# Designing a minibinder for Nodulation protein L

The target is Nodulation protein L from Hypocreomycetidae, possibly a single domain of it.

Target sequence: MNFGFTVLDTSLVVIGERVMLGPNVHIYSAGHDTSVLSRVKCIEFGHPVRIEDDCWIGGNVTILAGVTIGRGCTVGAGSVVSRSLPPFSVALGSPAKVIKRLPTLEEELADPRNIYHRFPDRS

Starting binder: SMSELKKFIEKKAKKLKKIYKKLSKVSIIALIMRIQDPEGEKYQLTIILNSKNEIKIFLEKLN

The two are predicted to dock like this:
């Protein structure tokens, strides 16, 4: 008699620093990975989801398995992120599309008009 | 049984803590698992570990 739960898949989620998540953000685990190569390499976790530093994820966003949301991204509420987003992007939609690029931190620091120069440096 | 599920969760939480100790500059790490009980019902089990070494566990029935 065998009782117990069967693990269908496992996904690792890694969330960096200063990430803002709206309510009801759903992160999906990897689907069934049927790749023979993944089985040969003994991959323990499916396709990890990564949300890098300084992202703002709107409410009711869905993030599919294996997606990396690059540093400094803003994801519009209600979006479905099915593909990784490059850093410093604004994305929205279902599927989410990059609609514009934000300044990098280096570019903001170089801009003498940026009001954020008045804020204290990180503690 | 719930006892078996609890032991499984504890094992995965320990593994997650080991993974977290090897990472830097991470505020949250989680394991998201789809599991199936013996009656064929599917669930999503989520184990979340934050930087304060606090663990949260969510179990959600799937369609």
């Amino acid at each position: 008699m065998n009782f117990g739960f069967t693990v269908l898949d496992t996904s690792l989620v890694v969330i960096g620093e200063r990430v803002m998540l709206g309510p009801n953000v759903h992160i999906y685990s990897a689907g069934h990975d049927t790749s023979v190569l993944s089985r040969v390499k003994c991959i323990e976790f499916g396709h990890p989801v990564r949300i890098e530093d300084d992202c703002w994820i709107g409410g009711n966003v869905t993030i599919l398995a294996g997606v990396t949301i690059g540093r400094g991204c803003t994801v519009g509420a209600g979006s479905v992120v099915s593909r990784s987003l490059p850093p410093f992007s604004v994305a929205l939609g279902s599927p989410a599309k990059v609609i514009k690029r934000l300044p990098t931190l280096e570019e903001e620091l170089a801009d003498p008009r940026n009001i954020y120069h008045r804020f204290p440096d990180r503690s | 049984s719930m006892s078996e599920l609890k032991k499984f969760i504890e094992k995965k939480a320990k593994k997650l803590k080991k993974i977290y100790k090897k990472l830097s500059k991470v505020s949250i790490i989680a394991l998201i698992m789809r599991i199936q009980d013996p009656e064929g019902e599917k669930y999503q089990l989520t184990i979340i570990l934050n930087s304060k070494n606090e663990i949260k566990i969510f179990l959600e029935k799937l369609n």

All structures and binding outcomes here come from computation rather than measurement.

## The binder's first strand

Trial 1. What happens to binding when the starting binder takes Met33Tyr, Arg34Leu, Ile35Arg and Pro38Tyr?

Prediction: It likely drops sharply. The variant has no reliable placement on the target. Originally, binder Arg34 forms a salt bridge with target Asp9, and binder Ile35 rests against target Phe5 and Val7. Removing a paired charge and adding one among hydrophobic groups could both hurt. The starting binder remains the working design.

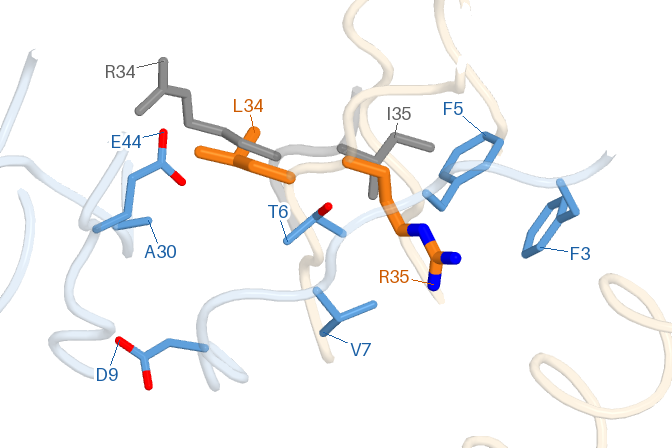
Arg34Leu and Ile35Arg near target Phe5, Val7 and Asp9, with old side chains gray, new ones orange and target residues blue. In every panel, a dashed line is a polar contact in that particular model; the text follows the consensus of the predictions, so the two can differ.

Trial 2. How do Ala30Val, Leu31Tyr and Gln36Arg change affinity for the target?

Prediction: They probably lower it. Binder positions 30 and 36 keep their backbone hydrogen bonds, but Tyr31 meets target Thr10 where leucine met target Leu12 and Phe45. Binder Phe8 and Ile32 also lose hydrophobic contacts, suggesting a strand that still pairs but fits less snugly.

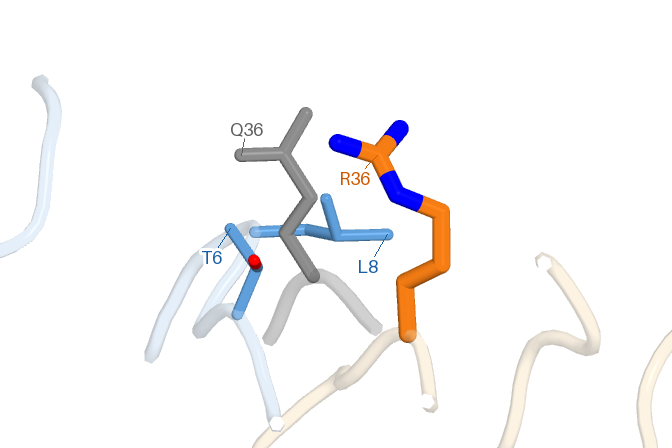
Gln36Arg beside target Thr6 and Leu8.

Trial 3. How should the Leu5Gln, Ile32Leu and Arg34Ala variant rank against the working design?

Prediction: Far below it. No dependable complex emerges. Alanine cannot reproduce binder Arg34's salt bridge, and glutamine is a more polar neighbor for target Phe5 than binder Leu5 is. Either could contribute.

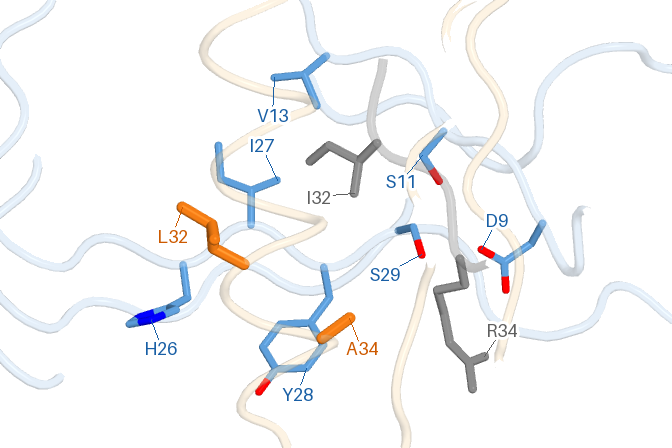
Arg34Ala and Ile32Leu overlaid on the earlier pose, near target Asp9, Val13 and Ile27.

Trial 4. Do Lys25Leu, Leu31Met, Gln36Leu and Gln44Leu push affinity up or down?

Prediction: Down, a long way. In the working design, binder Leu31 contacts target Leu12 and Phe45, and binder Gln36 lies against target Leu8; the other two positions make little contact. The variant's placement is too uncertain to show why these replacements fare poorly.

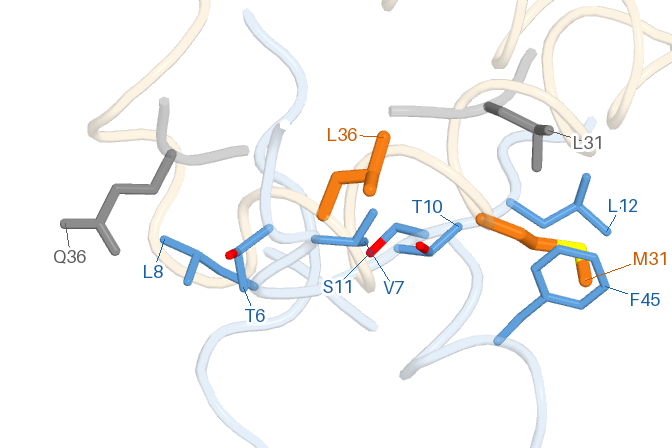
Leu31Met and Gln36Leu overlaid on the earlier pose, near target Leu8, Leu12 and Phe45.

## The helix and the strand together

Trial 5. What happens to binding with Glu4Met, Lys15Tyr and Ile19Gln?

Prediction: It likely goes down. Binder Met4 gains packing against target Phe3, but Tyr15 gives up lysine's salt bridge to target Glu44, and binder positions 19 and 31 both lose target Phe45. Those losses seem to outweigh the gain.

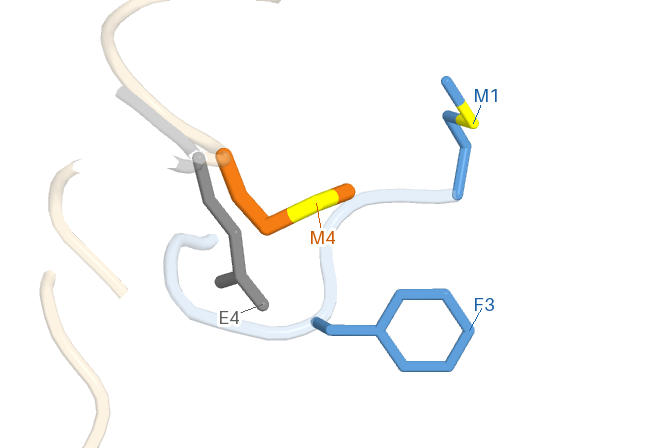
Glu4Met near target Met1 and Phe3, with the old binder overlaid on the new pose.

Trial 6. How do Phe8Val, Lys15Leu, Leu16Lys and Ile32Gly change affinity?

Prediction: They probably lower it greatly. The variant cannot be placed with confidence. Glycine removes the side chain that binder Ile32 sets against target Val13 and Ile27, and it generally destabilizes strands. Shrinking binder Phe8 and removing Lys15's charge may add to the damage.

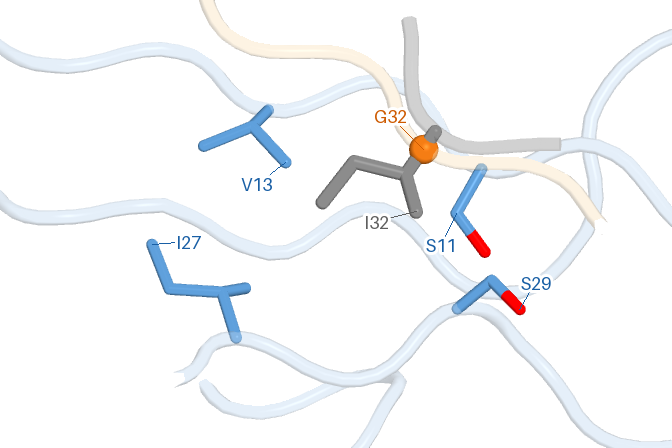
Ile32Gly overlaid on the earlier pose, near target Ser11, Val13 and Ile27.

Trial 7. Where should a variant with Phe8Ile, Ile32Asn, Arg34Lys and Gln44Ile rank?

Prediction: Below the working design. Binder Asn32 trades hydrophobic packing for a hydrogen bond to the backbone of target Ile27. Binder Lys34, though still positive, makes no salt bridge with target Asp9, and binder Ile8 only grazes target Phe5. Keeping a charge does not guarantee keeping its partner.

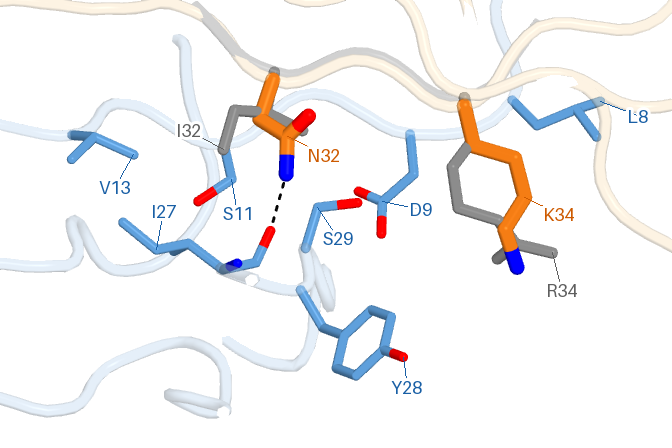
Arg34Lys and Ile32Asn near target Asp9, Val13 and Ile27.

Trial 8. Would you expect Leu5Ile, Ile29Phe and Gln36Met to push affinity up or down?

Prediction: Down, by a lot. Binder positions 29 and 36 keep their partners, while Ile5 loses target Phe5, and target Val7 exchanges binder Phe8 for Met33. A loosened helix is a possible cause, though the contacts hardly explain so large a fall.

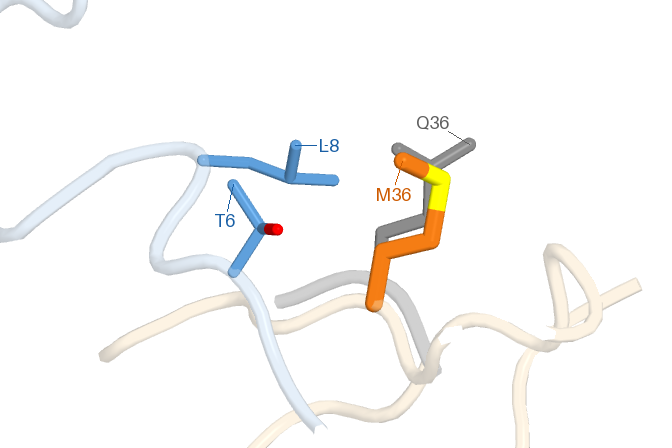
Gln36Met beside target Thr6 and Leu8.

Trial 9. What happens to binding in the Leu5Ser, Arg34Val and Ile35Met variant?

Prediction: It likely goes down. Binder Met35 still covers target Phe5 and Val7, but the small, polar Ser5 has no lasting contact. Binder Val34 keeps the backbone pairing without the salt bridge, another hint that pairing alone is not enough.

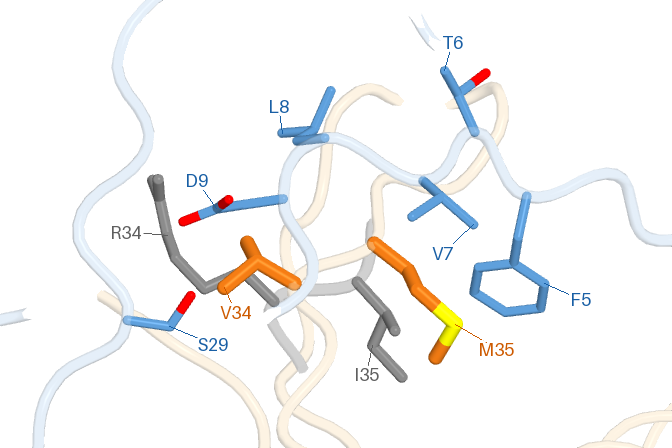
Arg34Val and Ile35Met near target Phe5, Val7 and Asp9.

## Along the strand and its surroundings

Trial 10. How do Lys25Gly, Ile32Met and Ser51Lys change affinity?

Prediction: They probably raise it. Binder Lys51 forms a salt bridge with target Glu17, where serine had no regular partner. Binder Met32, flexible and nonpolar, preserves the packing against target Val13 and Ile27, while position 25 stays at the fringe. The new charge pair is a plausible cause, but it is not tested alone. All three changes enter the working design.

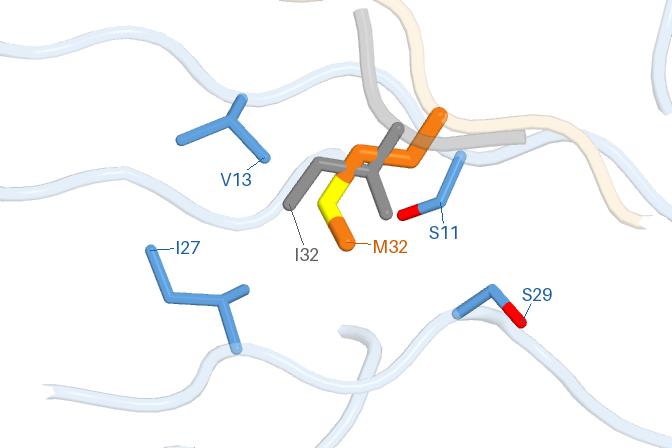
Ile32Met beside target Ser11, Val13 and Ile27.

Trial 11. How should the Ala30Ile, Asp37Ser, Gln44Ser and Asn50Asp variant rank?

Prediction: About level with the working design. Binder Ile30 adds packing against target Val13, and binder Ser37 against target Phe5. However, binder Met32 loses that same Val13, and binder Ser27 loses a hydrogen bond to target Gly16. Gains and losses may cancel, and the changes are not kept.

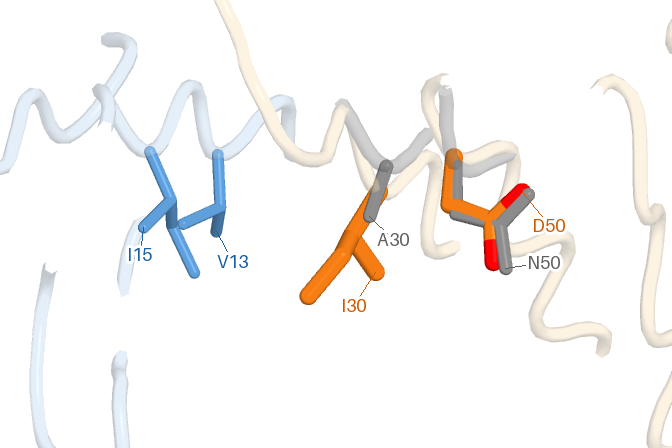
Ala30Ile and Asn50Asp, shown with target Val13 and Ile15.

Trial 12. Do Phe8Leu, Met32Phe and Asp37Glu move affinity up or down?

Prediction: Down. Binder Leu8 loses the ring's contacts with target Phe5 and Val7. Binder Phe32 reaches target Val13 but no longer Ile27, perhaps because a rigid ring adapts less well than methionine. New contacts, including binder Glu37 against target Phe5, apparently cannot compensate.

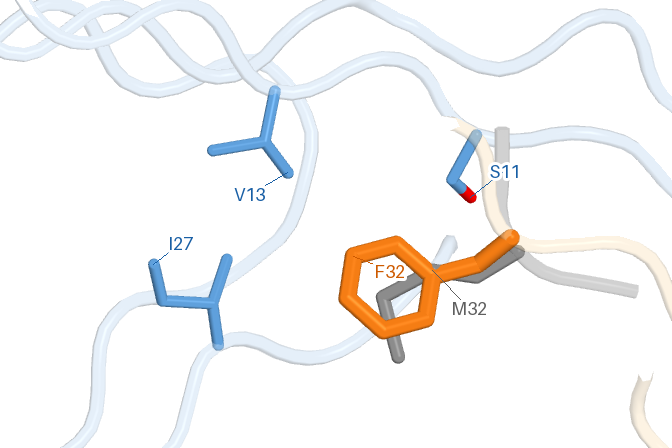
Met32Phe beside target Ser11, Val13 and Ile27.

Trial 13. What happens to binding with Lys12Gln, Tyr20Ala and Ile28Leu?

Prediction: It likely stays put. Binder positions 12 and 20 have no persistent target contact before or after. Binder Leu28, similar in size and chemistry to isoleucine, keeps both backbone pairing and packing with target Ile15. The working design is unchanged.

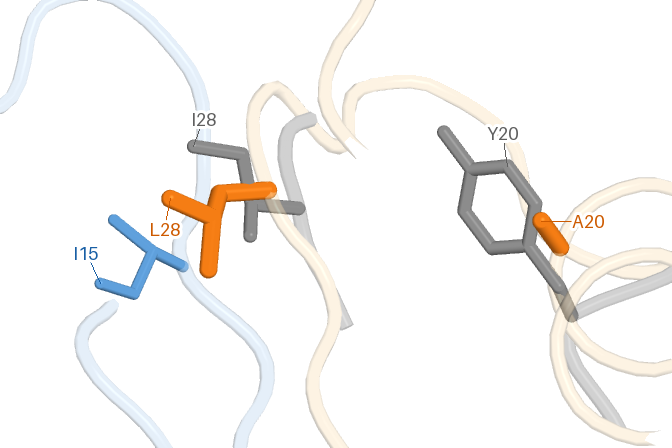
Ile28Leu and Tyr20Ala, shown with target Ile15.

Trial 14. How do Glu4Ala, Lys11Val, Ile29Leu and Asp37Asn change affinity?

Prediction: They probably raise it. Binder Ala4 largely lets go of target Phe3, but binder Val11 and Lys7 now lie against that ring. Binder Asn37 settles against target Phe5. Binder Leu29 keeps target Val14, while target Leu12 passes to binder Leu31. Better coverage of the target's aromatic rings may explain the gain, though no single change can claim it. All four are carried forward.

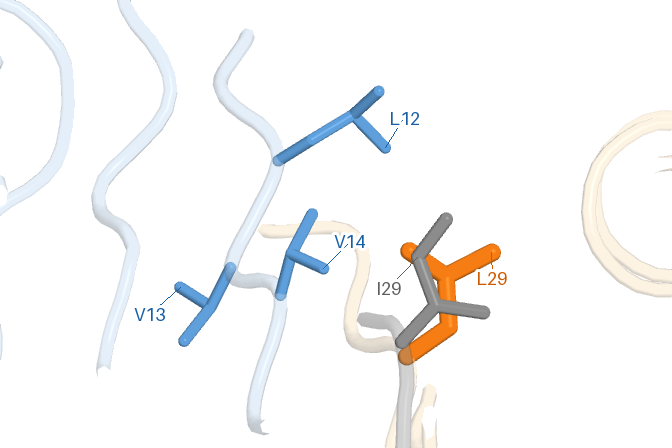
Ile29Leu beside target Leu12, Val13 and Val14.

Trial 15. Where should the Gly25Ser, Ser27Pro, Leu29Phe and Asn37Gln variant rank?

Prediction: Far below the working design. No trustworthy bound arrangement appears. Binder Ser27 normally hydrogen-bonds to the backbone of target Ile15 and Gly16. Proline has neither a hydroxyl nor a backbone NH, so it may disrupt this end of the strand, and the bulkier Phe29 may also interfere.

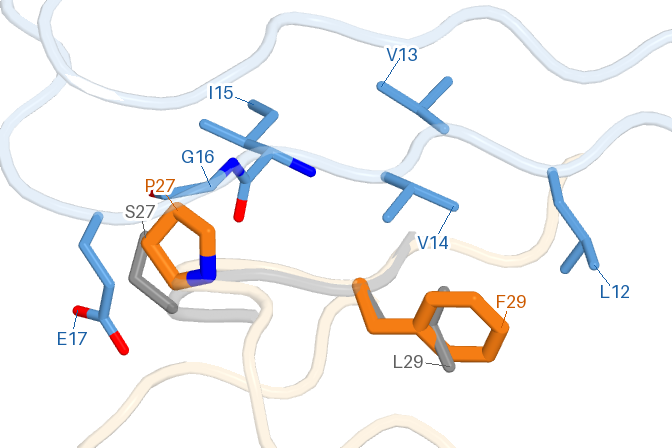
Ser27Pro and Leu29Phe overlaid on the earlier pose, near target Val14, Ile15 and Gly16.

## Opposite target Leu8 and Asp9

Trial 16. Would you expect Val11Lys, Ala30Leu, Arg34Tyr and Asn37Ile to push affinity up or down?

Prediction: Down, steeply. Binder Tyr34 still lies against target Leu8 and Asp9 but cannot form the salt bridge. Binder Lys11 loses target Phe3, and binder Ile37 only brushes target Phe5. New salt bridges from binder Lys12 and Lys15 to target Glu44 do not appear to make up the difference.

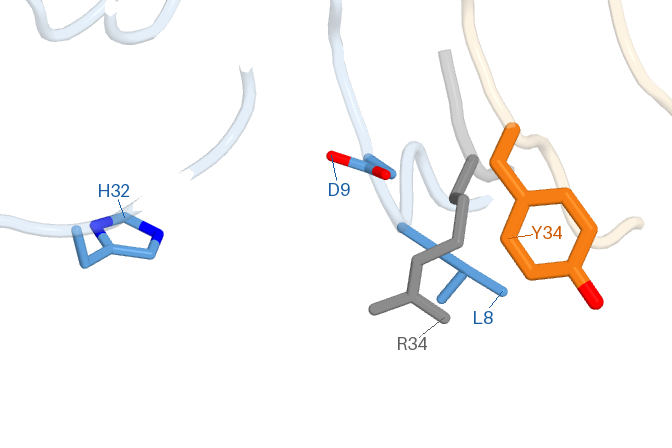
Arg34Tyr near target Leu8, Asp9 and His32.

Trial 17. What happens to binding with Val26Leu, Arg34Met and Asn37Val?

Prediction: It likely falls a long way. Binder Leu26 keeps target Val14, but neutral Met34 loses target Asp9. Binder Val37 scarcely reaches target Phe5, and binder Val11 comes off target Phe3. As in trial 16, the charge pair and the packing around the rings suffer together, so either may be responsible.

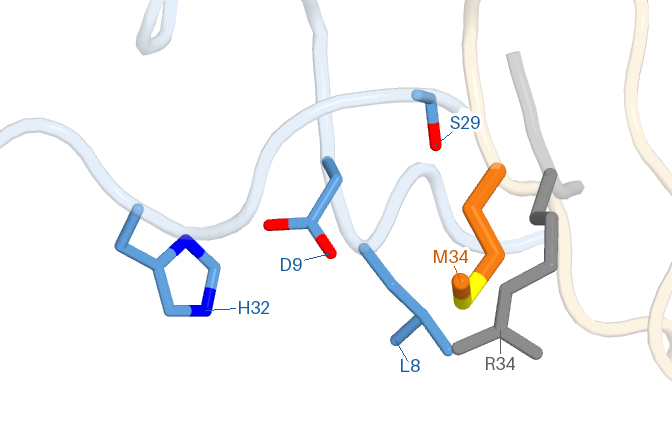
Arg34Met near target Leu8, Asp9 and His32.

## The face of the helix

Trial 18. How do Lys7Gln, Phe8Asp and Val11Met change affinity?

Prediction: They probably lower it. Binder Phe8 nestles among target Asn2, Phe3, Phe5 and Val7, whereas Asp8 merely skims Asn2. Binder positions 7 and 11 also lose target Phe3. A short, charged side chain seems poorly suited to this mostly hydrophobic patch.

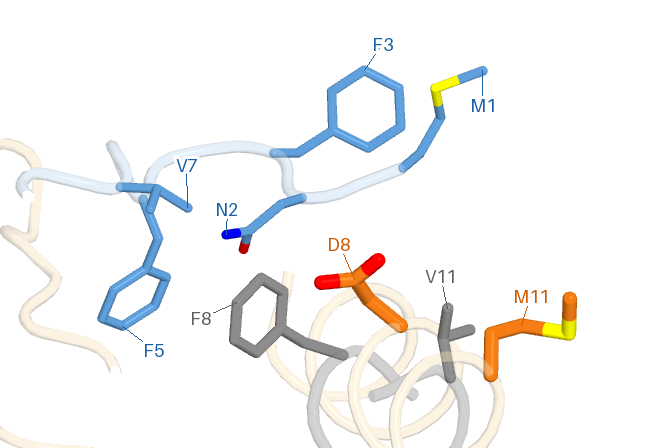
Phe8Asp and Val11Met near target Asn2, Phe3, Phe5 and Val7.

Trial 19. How should the Val11Ala, Leu16Met and Leu29Ile variant rank?

Prediction: Below the working design. Binder Ala11 appears too short to cover target Phe3. Binder Ile29 keeps target Val14, but binder Leu31 loses target Leu12, and binder Ser27 loses its side-chain hydrogen bonds to target Ile15 and Gly16. Even conservative changes may unsettle their neighbors.

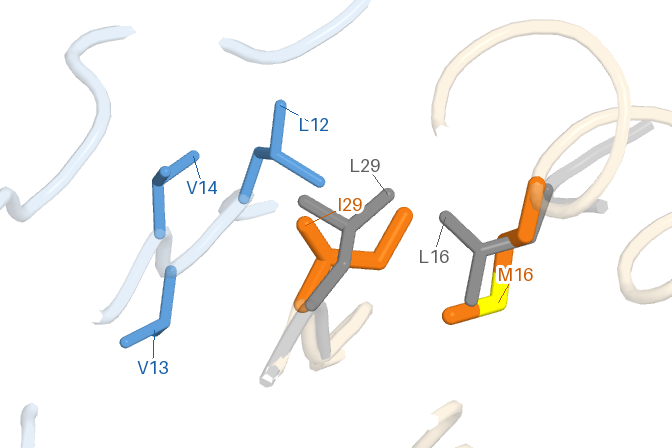
Leu29Ile and Leu16Met near target Leu12, Val13 and Val14.

## What this target wants from a binder

The best design overall comes from trial 14 and is predicted to bind far better than the start. It combines Lys25Gly, Ile32Met and Ser51Lys with Glu4Ala, Lys11Val, Ile29Leu and Asp37Asn.

Final binder: SMSALKKFIEVKAKKLKKIYKKLSGVSILALMMRIQNPEGEKYQLTIILNKKNEIKIFLEKLN

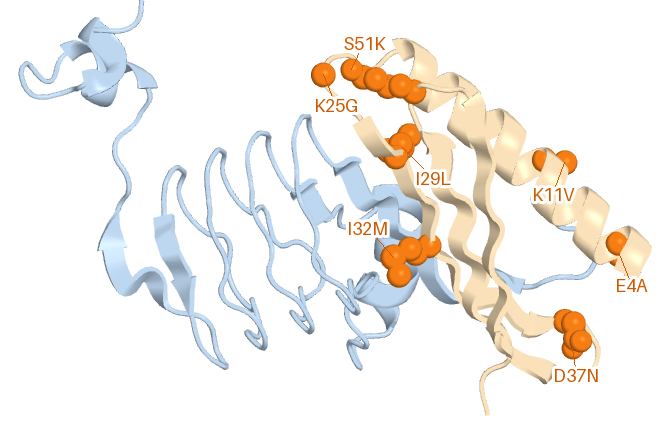
The final complex, with the target pale blue, the binder pale orange and side chains that differ from the start as orange spheres.

Every trial combines changes, so preferences at single positions are inferences. The predictions favor a binder strand, from Ser27 to Gln36, whose backbone pairs with the target between Ile15 and Thr6. It carries aliphatic side chains at 28, 29, 31 and 35, and methionine or isoleucine at 32 against target Val13 and Ile27. Binder Gln36 lies against target Leu8, and binder Asn37 against target Phe5.

On the binder helix, the predictions favor hydrophobic Leu5, Phe8 and Val11 around target Phe3, Phe5 and Val7. They also favor positive partners for two target acids: binder Arg34 for Asp9 and binder Lys51 for Glu17. Every variant that replaces Arg34 is predicted to bind less well, even the one with lysine.

The predictions argue against proline at binder position 27, aromatic rings at 29, 31 or 32, glycine or asparagine at 32, and polar or smaller replacements for Leu5 and Phe8. Above all, they discourage gaining a new contact at the expense of the salt bridge to target Asp9 or the packing around target Phe3 and Phe5.